Changing a minibinder against a Sporomusaceae phosphoesterase

The target was a phosphoesterase from Sporomusaceae, with this sequence, possibly one domain of it: MKKIGVISDTHGRGIMVNQAVKALPDMDLWLHAGDNSQDIRFFEGLTTVPVVAAAGNCDGYHATAKLDEFLTVEGKSIWLTHGHRYEVKYGTRELIEKAHNLAVDIVIYGHSHIPDITWEGDLLVLNPGSAGFPRGNVPTCALLVIDQGKVTAQIIDIR

The starting minibinder was: RWSAALRFTISAETFARDKERLPERVEVEGRTYRLARLRQNGAGMLAARIEGDRAEVLQLRRQ

Every structure and every effect on binding described here was predicted by computation, not measured.

We began with T9→L/Q59→N in the binder. T9, in the first strand, hydrogen-bonded to target T72 through both backbone and side chain, while Q59 only grazed target D28, T48, V49 and P50. The mutant ranked lower and could not be placed with confidence. Leucine lacks threonine's hydroxyl, which may have mattered, but either change could have been responsible. The starting design remained our template.

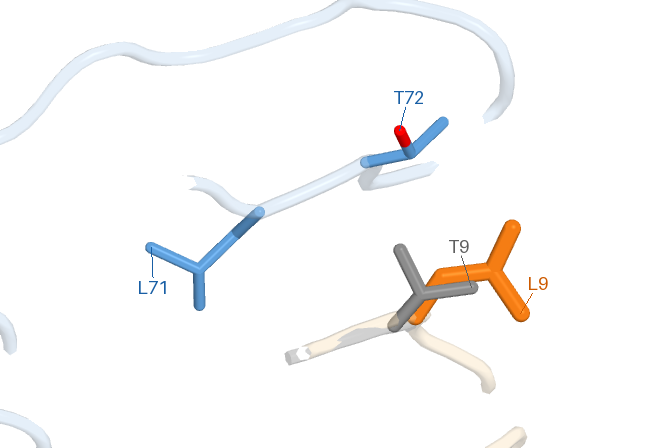
T9→L is shown beside target L71 and T72, with the old side chain gray, the new one orange and target residues blue. Each close-up shows one of several predicted models, with close polar atoms joined by dashes; the description keeps to bonds found in a majority of the models.

Next came D18→L, at a position in the binder's first helix with no steady target contact. Predicted affinity rose, and this mutant became the template. L18 only brushed target V51 and V52, but binder L38 now packed against target V49 and P50. Removing a charge beside this hydrophobic patch probably let the surfaces settle together.

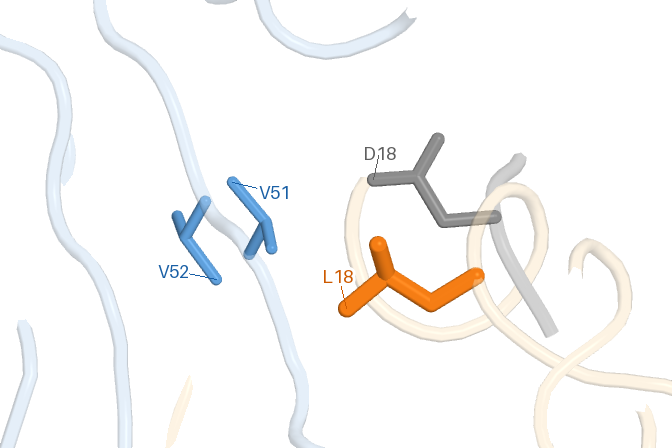
D18→L is shown with target V51 and V52.

I10→P replaced a first-strand side chain that rested against target V52, E69 and L71. The modelled interaction got much weaker, with no reliable pose. Proline offers less packing surface and distorts strands, so it probably disturbed the neighbouring backbone pairing too.

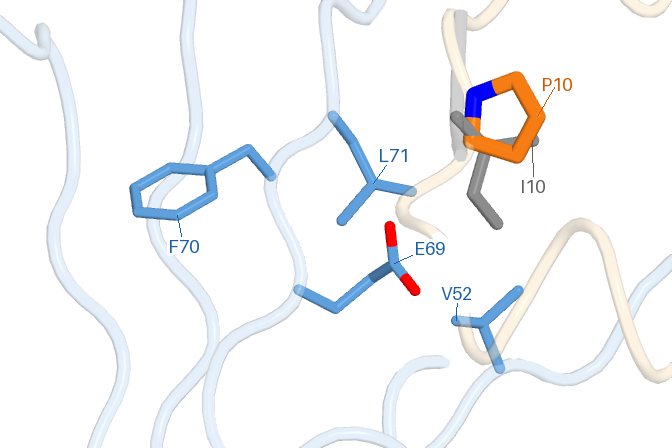
I10→P is laid onto the template's pose, near target V52, E69, F70 and L71.

N41→H altered a binder loop residue that hydrogen-bonded to the backbone of target T47 and packed on T48. This mutant was inferior by the score. Histidine lost the bond and hardly reached T48, suggesting that the compact amide fitted better than a ring.

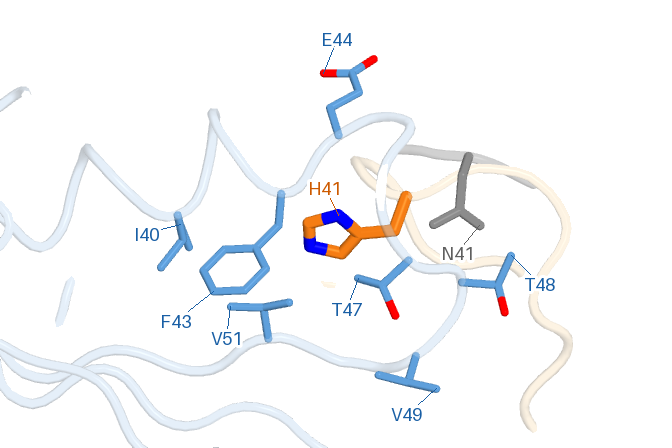
N41→H is shown among target residues including E44, T47 and T48.

We then tried Q40→G/R54→T. Binder Q40 lay in a loop, lightly touching target I40, R41 and E44, and binder R54 hydrogen-bonded to the backbone of target F70. Predicted affinity fell. G40 just grazed E44, and T54 made no lasting contact. Binder F8, S11 and R17 also lost contacts, with target V73, K66 and T64 respectively, so the pair seemed to loosen the wider interface.

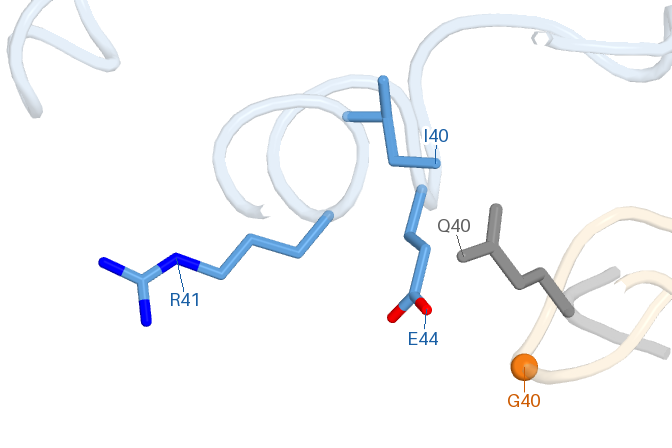
Q40→G is shown with target I40, R41 and E44.

S11→R changed a first-strand serine that packed against target K66 and hydrogen-bonded to E69 through backbone and side chain. It was predicted to impair binding severely. The arginine only skimmed target K66, D68, E69 and F70, and binder R17 ended up near the like-charged K66. Even with acidic residues nearby, a long positive side chain apparently could not replace the small hydroxyl.

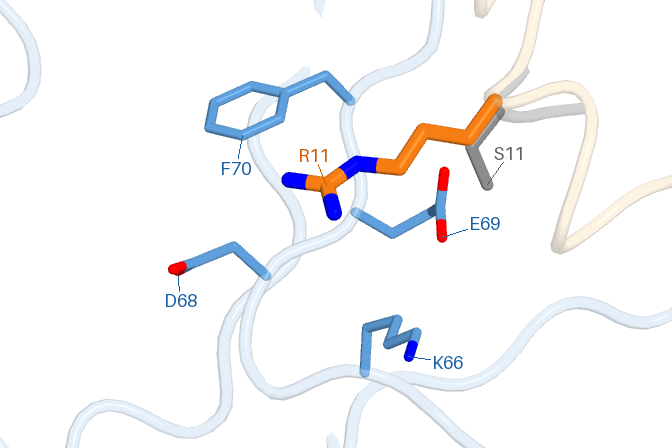
S11→R is shown with target K66, D68, E69 and F70.

R54→A, on its own, took away the binder side chain that bonded to the backbone of target F70. The mutant ranked far lower, and its placement was uncertain. Alanine cannot supply that bond, which probably helped anchor the binder.

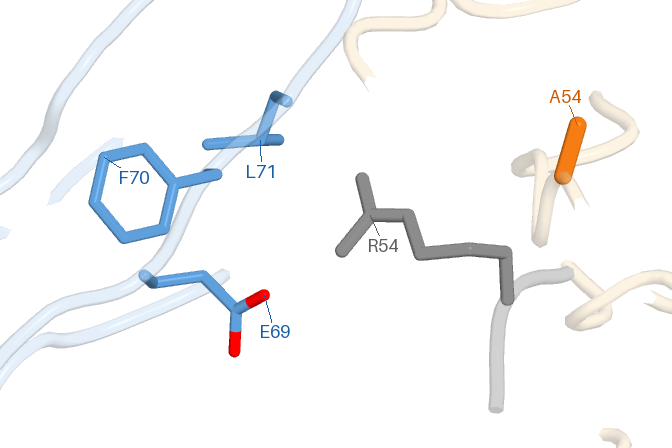
R54→A is laid onto the template's pose, beside target E69, F70 and L71.

R7→D reversed the charge of a first-strand residue whose backbone hydrogen-bonded to target E74. The modelled interaction weakened. Those bonds survived, and binder Q59 even gained packing on target P50, so the contacts did not explain the result. Repulsion between aspartate and E74 was one possibility.

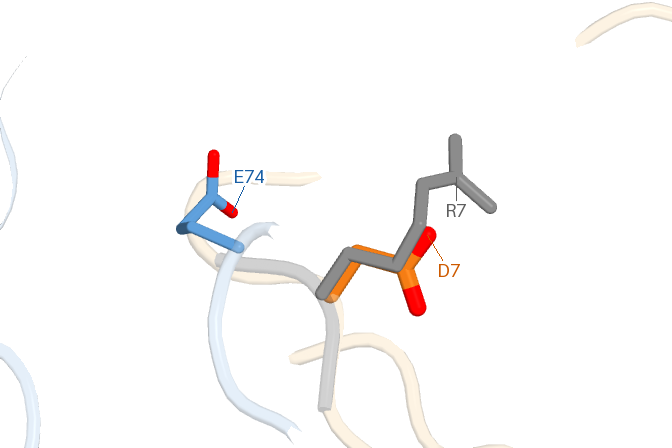
R7→D is shown with target E74.

R7→N/I10→Y combined a change at that same E74 partner with one at the binder residue packed against target V52, E69 and L71. Predicted affinity fell sharply, and no dependable pose emerged. Tyrosine may have been too bulky for the isoleucine's place, though its effect was not separated from the asparagine's.

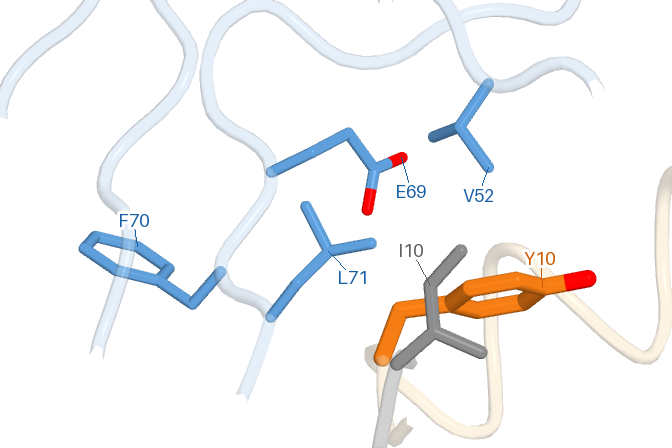
I10→Y is shown with target V52, E69, F70 and L71.

A5→S/L6→I came earlier in the same strand, where A5 bonded through its backbone to target K2, and L6 packed on target K2, D28 and E74. The mutant ranked lower. S5 kept the bond, while I6 kept K2 and D28 but exchanged E74 for V73. Such modest differences gave no clear explanation.

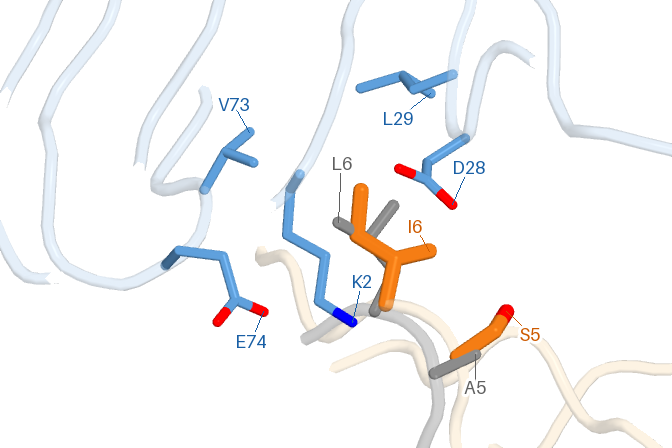
A5→S/L6→I is shown with target K2, D28, L29, V73 and E74.

T14→K replaced a threonine in the binder's first helix that packed against target E69 and hydrogen-bonded to it. The result was far inferior by the score, without a trustworthy pose. Although lysine complements glutamate in charge, it was probably too long for this spot and too close to target K66.

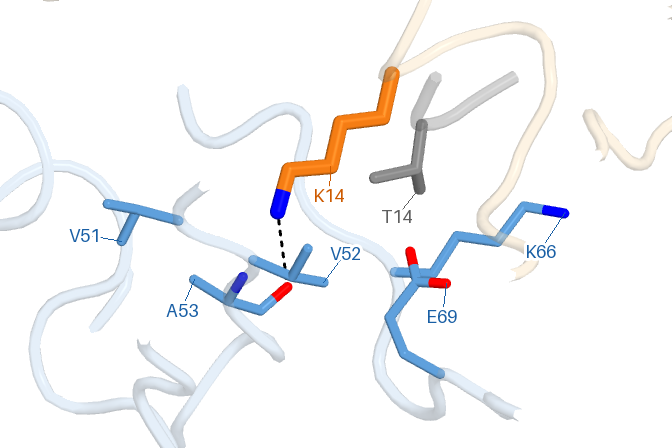
T14→K is shown with target V51, V52, A53, K66 and E69.

Q59→L changed a residue in the binder's sixth strand that made only glancing contact with target D28, V49 and P50. Predicted affinity rose greatly, and we took this mutant as the template, now carrying L18 and L59. The new leucine packed on target V49 and P50, and binder L6 gained contact with target L29. A nonpolar side chain likely covered this hydrophobic patch better than an amide could.

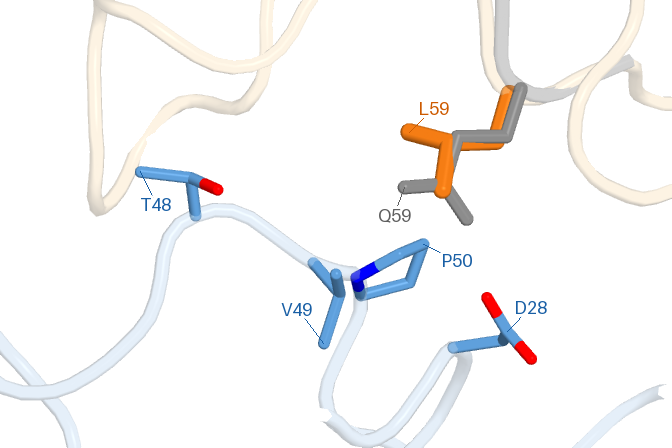
Q59→L is shown with target D28, T48, V49 and P50.

In L6→N/S11→H, we replaced the leucine lying against target K2, D28, L29 and E74, along with the serine that bonded to E69 and touched K66. The modelled interaction became far weaker, and the binder had no convincing placement. Lost hydrophobic packing, crowding near E69, or both could have been the cause.

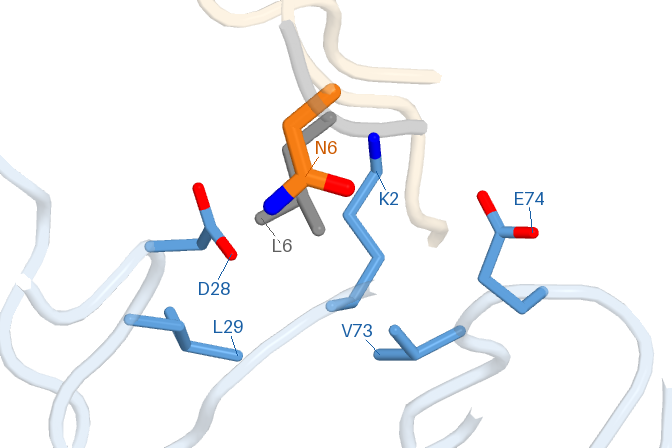
L6→N is shown with target K2, D28, L29, V73 and E74.

S11→M/R54→H changed the binder residues that hydrogen-bonded to target E69 and to the F70 backbone. This mutant ranked much lower. M11 packed on E69 without bonding to it, and H54 scarcely met F70. Each position had already suffered when changed alone, so both losses plausibly contributed.

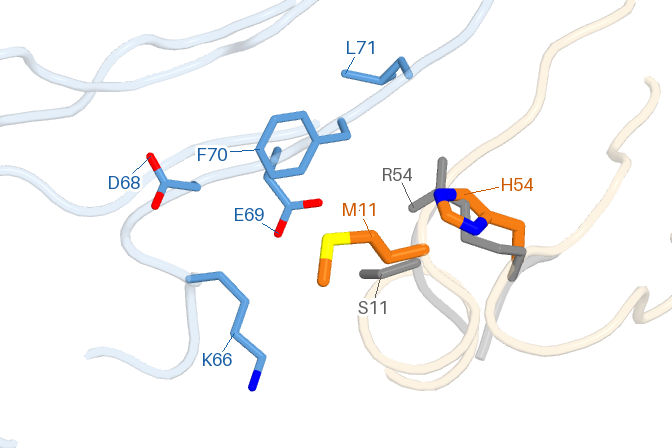
S11→M/R54→H is shown with target K66, D68, E69, F70 and L71.

K19→A/G44→S involved binder K19, which had no steady target contact, and G44, in the fifth strand, which just brushed target T48. The pair was predicted to improve binding, and both changes joined the template. A19 still made no steady contact, but S44 hydrogen-bonded to the backbone of target T48. Binder Q40 also bonded to the backbone of target I40, while binder L6 lost its packing on E74. The new hydrogen bonds offered a likely reason, although neither change was tested alone.

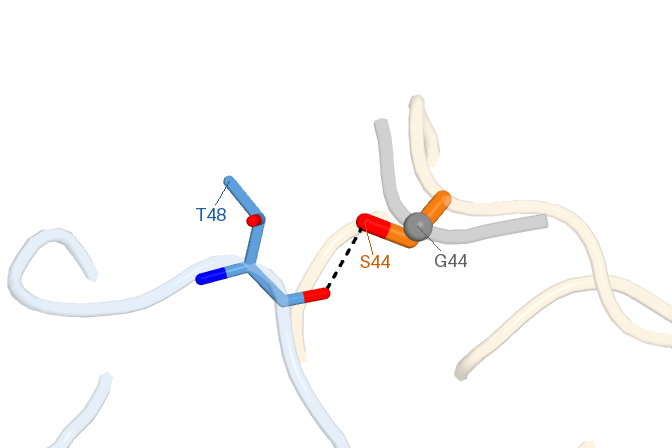
G44→S is shown with target T48.

F8→Y/E13→P altered the binder ring that packed on target P50 and V73, and the helix glutamate that formed a salt bridge with target K66. Predicted affinity fell. Y8 kept the same partners and binder L6 regained E74, but P13 made no steady contact. The missing salt bridge or a disturbed helix could have accounted for this, though so could the added hydroxyl.

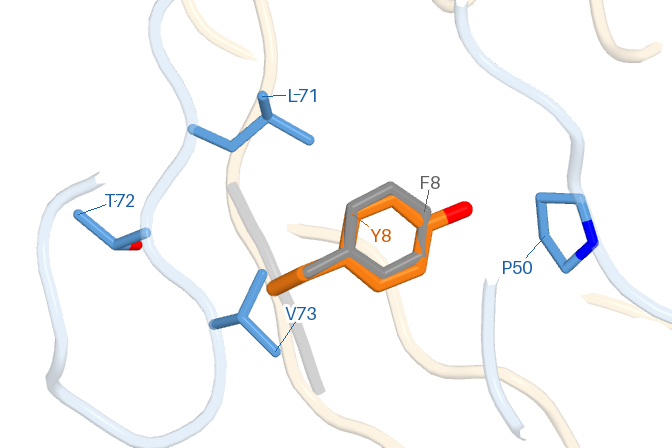
F8→Y is shown with target P50, L71, T72 and V73.

I10→R put a charge in place of the binder isoleucine lying against target V52, E69 and L71. It was predicted to impair binding greatly, and the pose could not be resolved. Any attraction to E69 was presumably outweighed by forcing a long, charged side chain into largely hydrophobic surroundings.

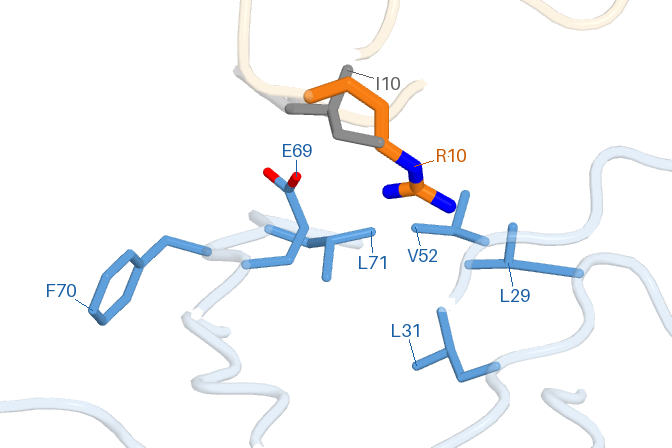
I10→R is laid onto the template's pose, near target L29, L31, V52, E69, F70 and L71.

The best design overall therefore carried D18→L/K19→A/G44→S/Q59→L. It ranked far higher than the start, with a confidently predicted interface and this sequence: RWSAALRFTISAETFARLAERLPERVEVEGRTYRLARLRQNGASMLAARIEGDRAEVLLLRRQ

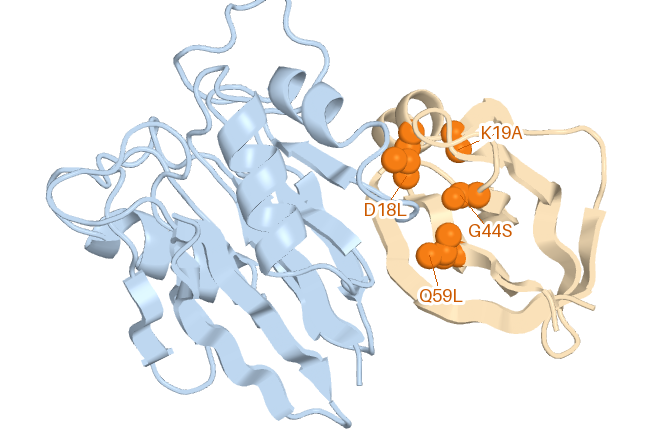
The whole final complex is shown with the target pale blue, the binder pale orange and the changed side chains as orange spheres.

So what did this target want? The predictions favored a binder strand paired with target T72 through T9, with nonpolar side chains at L6, F8 and especially I10. They also favored hydrophobic cover over target V49 and P50. In the final model, binder L59 packed on both, and L18 and L38 on P50.

Around that packing, the predictions favored precisely sized polar groups: small hydroxyls at binder S11 and T14 for target E69, a long arginine at 54 for the F70 backbone, and asparagine at 41 beside target T48. Binder S44, bonding to the T48 backbone, and E13, pairing with target K66, also suited the model, though neither was isolated. The things to avoid were proline or charge at binder position 10, long positive side chains at 11 and 14, aspartate at 7, and a shorter side chain at 54.